# Reviewing a nanobody against a Serratia lipoprotein

The target was a membrane lipoprotein lipid attachment site-containing protein from Serratia: MRKIILAIVATAIFSGCTTGQLENQKPIFSSHSNKSPEKYTKCLAPKWQDINSTASVIETENGFRITTQGLGALSMATIEPDGAGGSNVNVYAVSRGFNNLWERDAKGCL

The starting binder was a nanobody: QVQLVETGGGLVQPGGSLRLSCTASGFTFKDFAMTWYRQAPGKQRELVAVIYRSGSRTNYTDSVRGRFTISRDNTKNMVYLQMNSLKPEDTAVYYCNVYSYDSWGQGTQVTVSS

Folding the sequences together gives this model.
Amino acid sequence: MRKIILAIVATAIFSGCTTGQLENQKPIFSSHSNKSPEKYTKCLAPKWQDINSTASVIETENGFRITTQGLGALSMATIEPDGAGGSNVNVYAVSRGFNNLWERDAKGCL
Amino acid sequence: QVQLVETGGGLVQPGGSLRLSCTASGFTFKDFAMTWYRQAPGKQRELVAVIYRSGSRTNYTDSVRGRFTISRDNTKNMVYLQMNSLKPEDTAVYYCNVYSYDSWGQGTQVTVSS
Repeated sequence: MRKIILAIVATAIFSGCTTGQLENQKPIFSSHSNKSPEKYTKCLAPKWQDINSTASVIETENGFRITTQGLGALSMATIEPDGAGGSNVNVYAVSRGFNNLWERDAKGCL
Repeated sequence: QVQLVETGGGLVQPGGSLRLSCTASGFTFKDFAMTWYRQAPGKQRELVAVIYRSGSRTNYTDSVRGRFTISRDNTKNMVYLQMNSLKPEDTAVYYCNVYSYDSWGQGTQVTVSS
């Protein structure tokens, strides 16, 4: 379990973080939205695509995921039902700190 | 393989202007938001300005808003920073980059001093 998740994983590693490694870190942003997962995702995905055209939406068993991959920049959002018609939103990114674009767009879609 | 070359720095008096240019190669320029960062001696590199892929959406750190203008030319793979009303605290090495990318060019020195 060291630096990679050895259990089942041939962990995708190197040249960039995997989404699994990124999800194991603290989110840079966590919040709730009254928008459904679908509505929130439709707001956020095009904004992240304007930062990096590789941003893509993946539907999961627990809702939606938006991921970016590219020149070594990684970000990910998880958008999951809150059980009451809204969404729980978590954002992960390699870059952190003030004026983070992934976070600013996520806040703008709440 | 990404190459970023910054030019246009120099010595200028307070209140003066400079225009920085960045030539980018080794990637599909139009697919990425582009940034200017700066690093003053003894400080961490800080984001100054962002221009998104379309070129019409921009953001600035508060200390430069209204004085600096970022722009891009997707046909020439260039990013620019017009810096007006320069202040001594703007003294730094300026770097352009792809947003979130962690490999840097040489930068260009801007020095604002009487």

Numbering is sequential along each chain, without antibody conventions. Every structure and outcome here is a computer prediction, not an experimental finding.

The site combined helices and loops. Initially, the binder's CDR1 lay along target I51, N52 and S53, with backbone hydrogen bonds from D31 and A33. In CDR2, Y52 covered target D50, I51 and L101, R53 bonded to the target backbone, and R57 formed salt bridges with target D50 and D105. CDR3 reached target L101 and W102 through Y99 and S100.

Each mutant was built on, and compared with, the best design so far: the incumbent. Mutations are always in the binder, and target residues are marked as such.

## 1. F32Y and S100Q

The predicted effect of F32Y with S100Q was positive. In CDR1, Y32 kept phenylalanine's contact with target N52 and also met target L71, hydrogen-bonding to its backbone. In CDR3, the longer Q100 preserved serine's bond to target W102 while reaching target A73 and bonding to target S95. Either extension could explain the gain. This mutant became the incumbent.

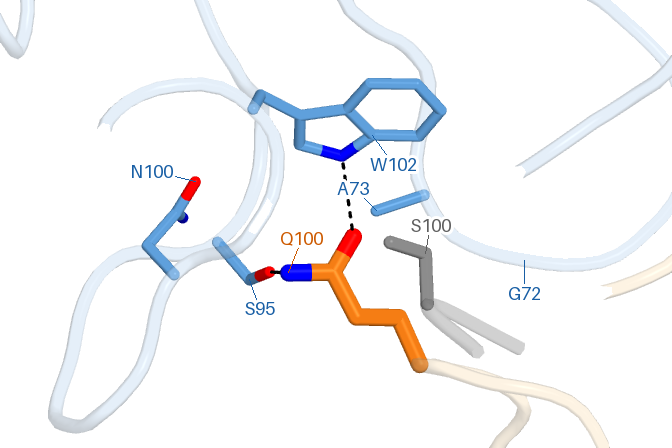
S100Q near target A73, S95 and W102, with the old side chain gray, the new one orange and target residues blue. These views use one predicted model apiece and draw its polar contacts as dashes; a bond that most other predictions lack is treated as absent in the text.

## 2. V98T and Y99F

V98T and Y99F, in CDR3, had a negative predicted effect. The more polar T98 lost valine's contact with target L71. F99 still lay against target I51 and L101 but, lacking a hydroxyl, no longer bonded to the latter's backbone. Both losses plausibly mattered.

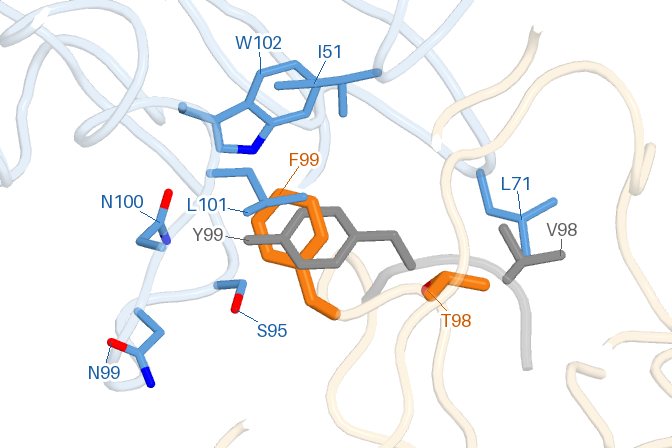
V98T and Y99F with target I51, L71, L101 and W102.

## 3. N59E and Y99K

For N59E with Y99K, the predicted effect was strongly negative. E59 turned a hydrogen bond with target R104 into a salt bridge, but K99 left target I51 and L101 and only grazed target S95. The binder shifted, and F27 and Y32 lost their packing against target L71. A charged lysine probably suited the tyrosine's hydrophobic surroundings poorly.

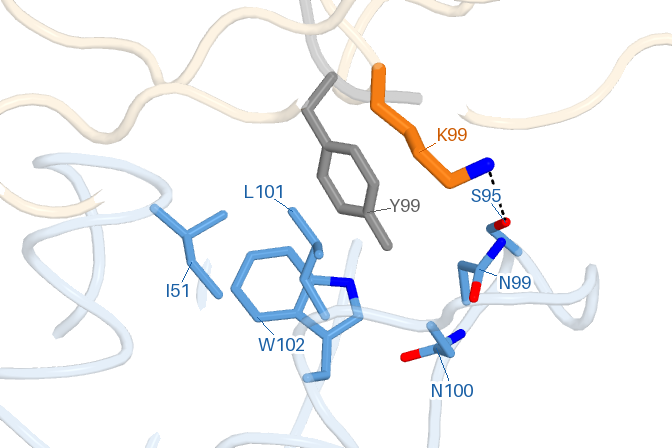
Y99K with target I51, S95, L101 and W102.

## 4. A33L and V50F

Combining A33L and V50F gave a negative predicted effect. Both larger side chains kept the old contacts, and L33 also reached target L101. However, Y52 lost that leucine, while R53 and S54 lost backbone hydrogen bonds to target D50. The added bulk may have crowded CDR2.

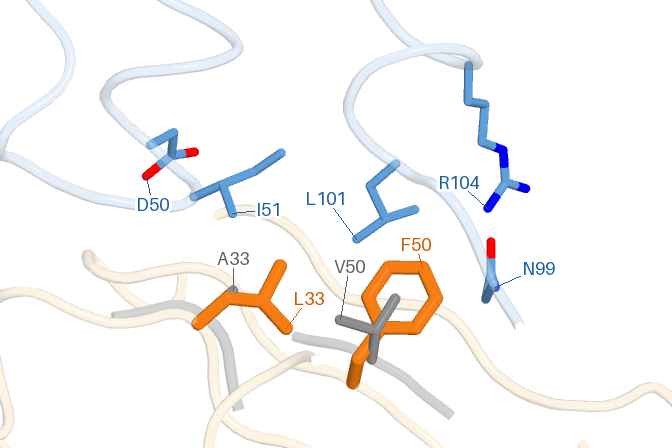
A33L and V50F beside target D50, I51 and L101.

## 5. Y32F and Y52K

Y32F with Y52K was strongly negative in its predicted effect. Reverting to F32 removed the hydrogen bond to target L71's backbone. K52 still touched target D50, I51 and L101 and added a salt bridge to target D105, but a flexible chain may cover this surface less well than a ring.

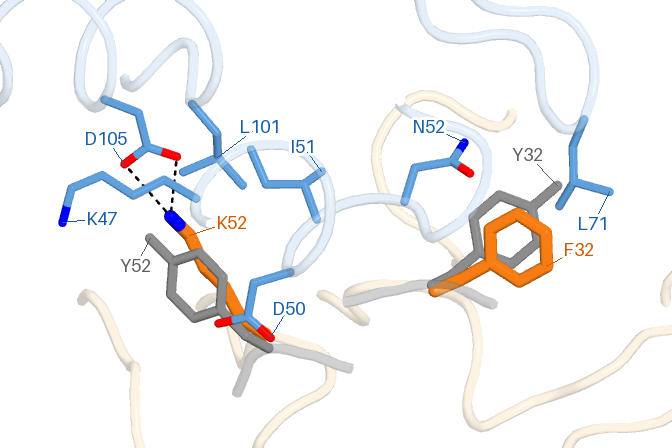
Y32F and Y52K with target D50, I51, L71, L101 and D105.

## 6. G55V and S56T

The predicted effect of G55V and S56T was positive. Neither CDR2 position touched the target consistently, before or after, although Q100 gained packing against target S95. The contacts do not really explain the gain; the branched side chains might have steadied the loop. This mutant became the incumbent, carrying F32Y and S100Q forward.

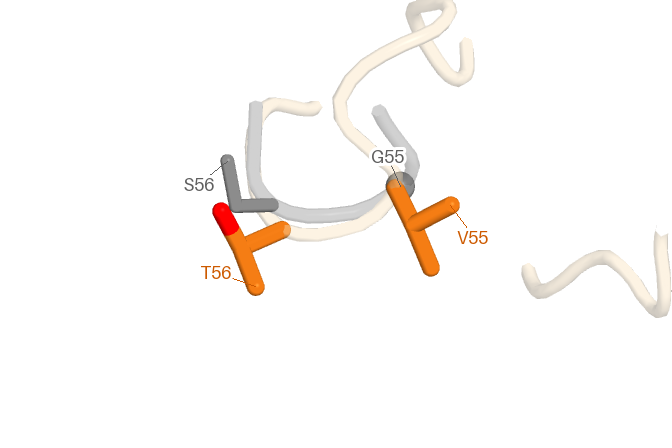
G55V and S56T, with no target residue near enough to draw.

## 7. Y52A and S54K

Y52A and S54K produced a large negative predicted effect. A52 retained only target I51, giving up target D50 and L101. K54 kept a backbone bond to target D50 but lost serine's side-chain bond. R53 gained a salt bridge to that aspartate, apparently too little to compensate.

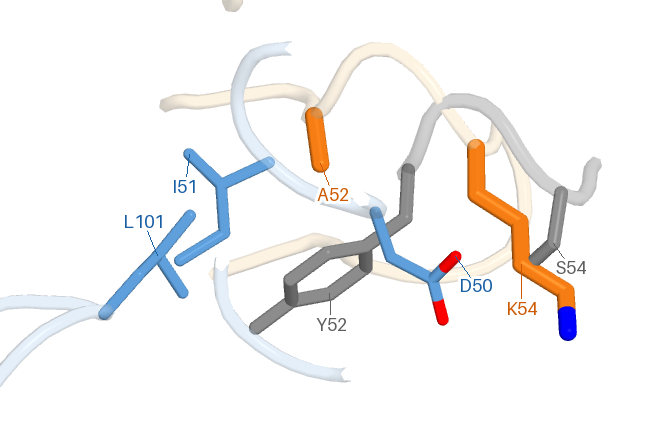
Y52A and S54K beside target D50, I51 and L101.

## 8. Y99Q and Y101L

With Y99Q and Y101L, the predicted effect was negative. Q99 still bonded to target L101's backbone but lost the ring's packing against target L101 and W102. L101 in the binder abandoned target L71 and G72, only brushing target L74, and the nanobody shifted. New polar contacts seemingly could not replace the aromatic surfaces.

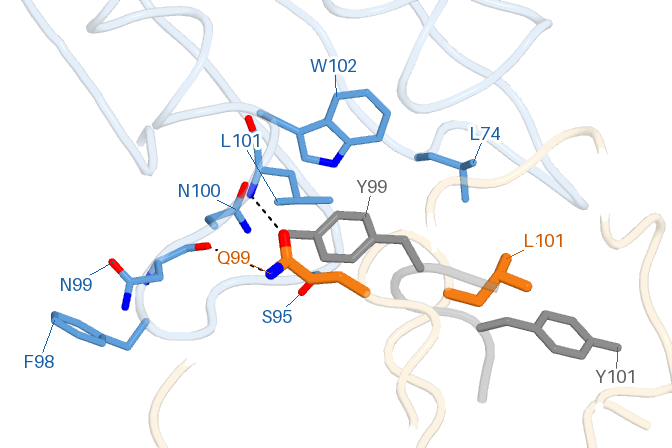
Y99Q and Y101L with target L74, S95, L101 and W102.

## 9. Y52K and Y101I

Pairing Y52K with Y101I had a strongly negative predicted effect. K52 again formed a salt bridge with target D105, this time losing target L101. I101 kept target L71 but not G72. As in mutant 5, the new charge pair did not rescue the design.

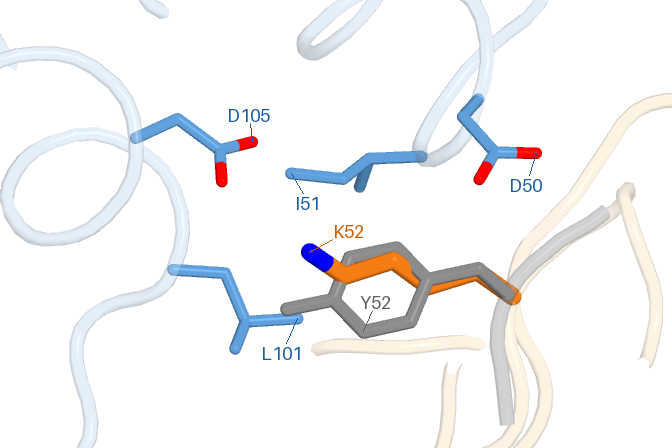
Y52K beside target D50, I51, L101 and D105.

## 10. V98Y and Y99M

The predicted effect of V98Y with Y99M was large and negative. Y98 lost valine's contact with target L71. M99 touched target L101 but lacked tyrosine's backbone bond and its contact with target W102. The binder moved, pulling V2, F27 and Y32 off target L71 and leaving R57 near the like-charged target K47.

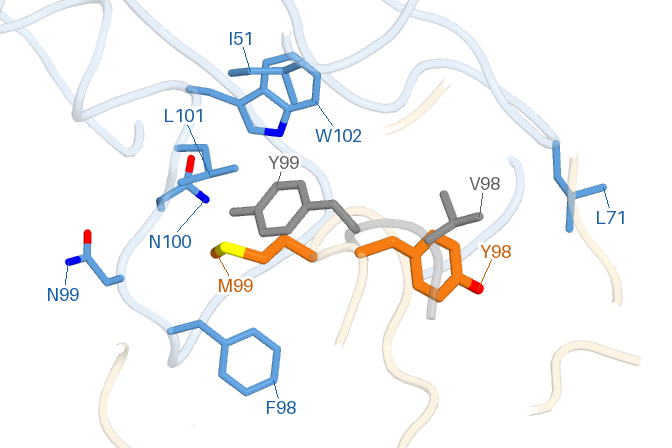
V98Y and Y99M with target L71, N100, L101 and W102.

## 11. F27W and R53Q

F27W and R53Q had a strongly negative predicted effect. F27 had rested against target L71, while R53 had bonded to target Q49 and D50 and lain along target N52 and S53. The mutant could not be placed reliably on the target, so its contacts offer no explanation.

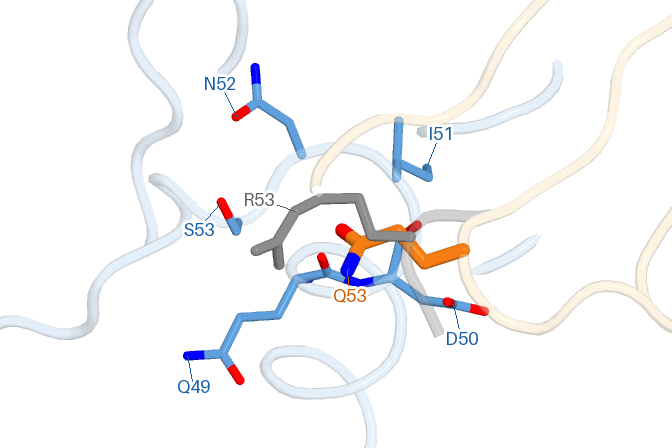
R53Q with target Q49, D50, N52 and S53.

## 12. A33M and Q100H

For A33M with Q100H, the predicted effect was strongly negative. Like leucine earlier, M33 reached target L101 while Y52 lost it, again suggesting crowding. H100 kept glutamine's contacts with target A73 and S95 but not its hydrogen bond to target W102.

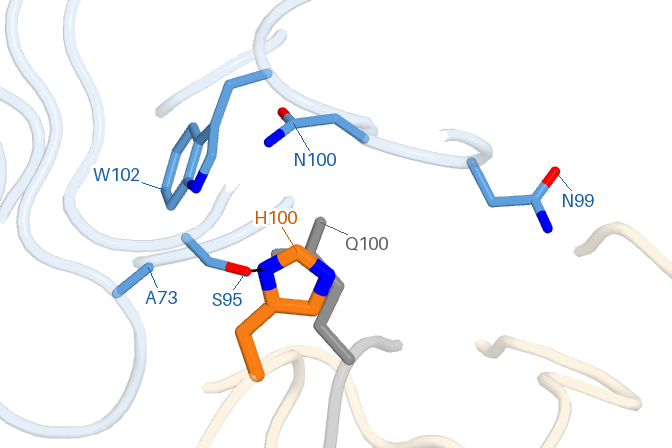
Q100H near target A73, S95 and W102.

## 13. D31T and Y52D

D31T with Y52D gave a large negative predicted effect. T31 kept only the backbone bond to target S53, losing aspartate's side-chain bond and packing. D52 gave up target I51 and L101 and placed its negative charge beside target D50. Repulsion may explain why R53 and S54 lost backbone bonds there.

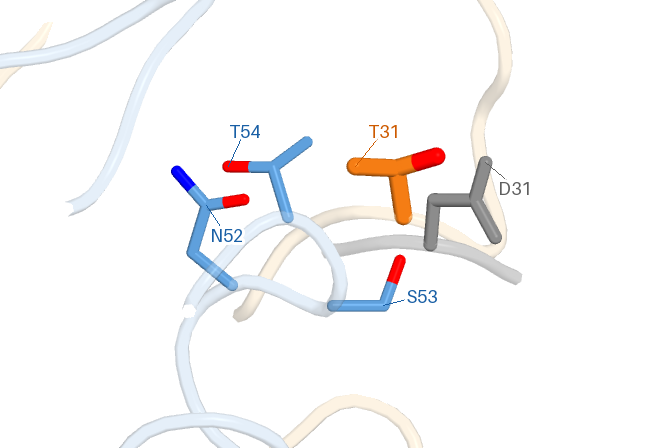
D31T beside target N52, S53 and T54.

## 14. D31N and R53Y

The predicted effect was strongly negative for D31N with R53Y. N31 reproduced aspartate's contacts with target S53. Y53 lost arginine's bond to target Q49's backbone and its packing against target N52, and Q100 separated from target S95. The arginine replacement looks the likelier cause, though it was not tested alone.

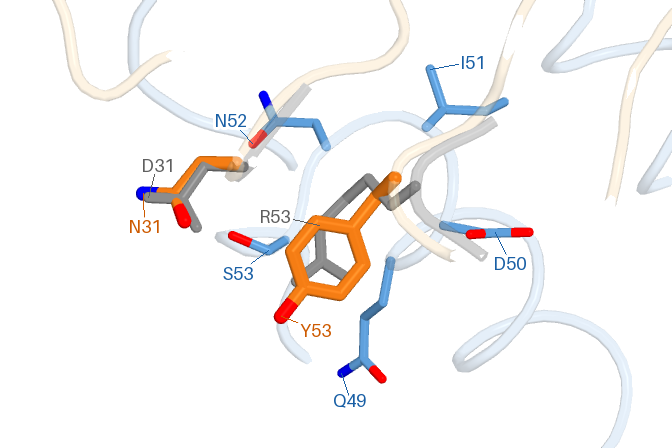
D31N and R53Y with target Q49, D50, N52 and S53.

## 15. A33G and V98G

A33G and V98G were strongly negative in predicted effect. G33 kept the backbone bond to target I51 but had no methyl group to pack against it. G98 lost target L71, as did V2 and F27. The glycines probably both removed hydrophobic surface and loosened the loops.

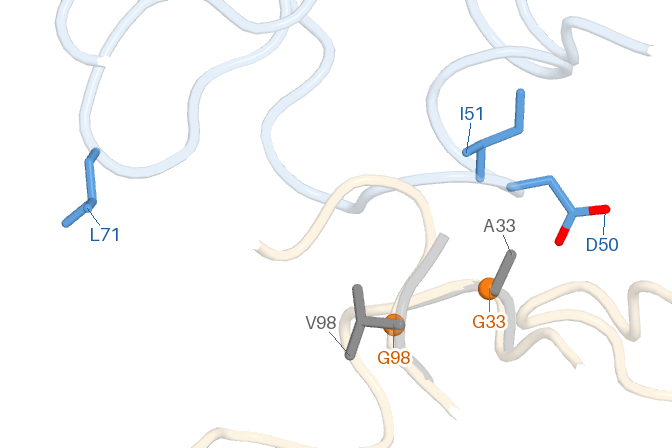
A33G and V98G with target D50, I51 and L71.

## 16. V98T and Y101F

V98T with Y101F had a negative predicted effect. T98 again lost target L71. F101, despite keeping a ring, lost tyrosine's contacts with target L71 and G72, and Q100 let go of target S95. These small chemical changes may have altered how CDR3 sat.

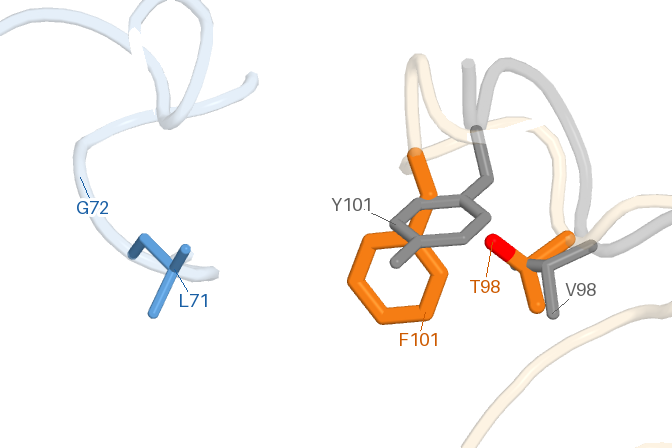
V98T and Y101F near target L71 and G72.

## The final design

Mutant 6, carrying F32Y, G55V, S56T and S100Q, was the best overall. Its interface was modelled confidently, and the predicted effect relative to the start was strongly positive.

Final sequence: QVQLVETGGGLVQPGGSLRLSCTASGFTFKDYAMTWYRQAPGKQRELVAVIYRSVTRTNYTDSVRGRFTISRDNTKNMVYLQMNSLKPEDTAVYYCNVYQYDSWGQGTQVTVSS

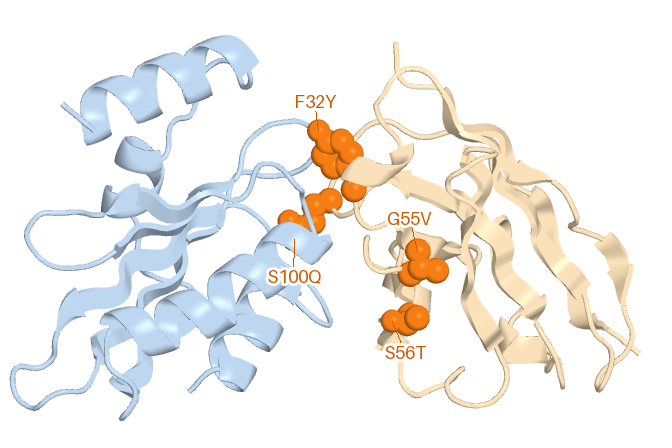
The final complex, with the target pale blue, the binder pale orange and side chains differing from the start as orange spheres.

## What this target wants

Because mutations came in pairs, preferences at single positions are inferences. The predictions favor covering the target's hydrophobic patches. Target I51 and L101 suited tyrosine at binder position 52, with small A33 and V50 alongside and Y99 spanning target L101 and W102. Target L71 was surrounded by the binder's V2, F27, Y32, V98 and Y101; every replacement for V98 lost that contact.

Around these patches, the predictions favor polar side chains of suitable reach: D31 at target S53, R53 along target Q49 to S53, S54 at target D50, R57 at target D50 and D105, and Q100 at target S95 and W102. Branched residues at binder positions 55 and 56 were favored together, for unclear reasons.

They disfavor added bulk at binder positions 33 and 50, glycine at 33 and 98, a negative charge beside target D50, and giving up the tyrosines at 52, 99 or 101, even for a new salt bridge.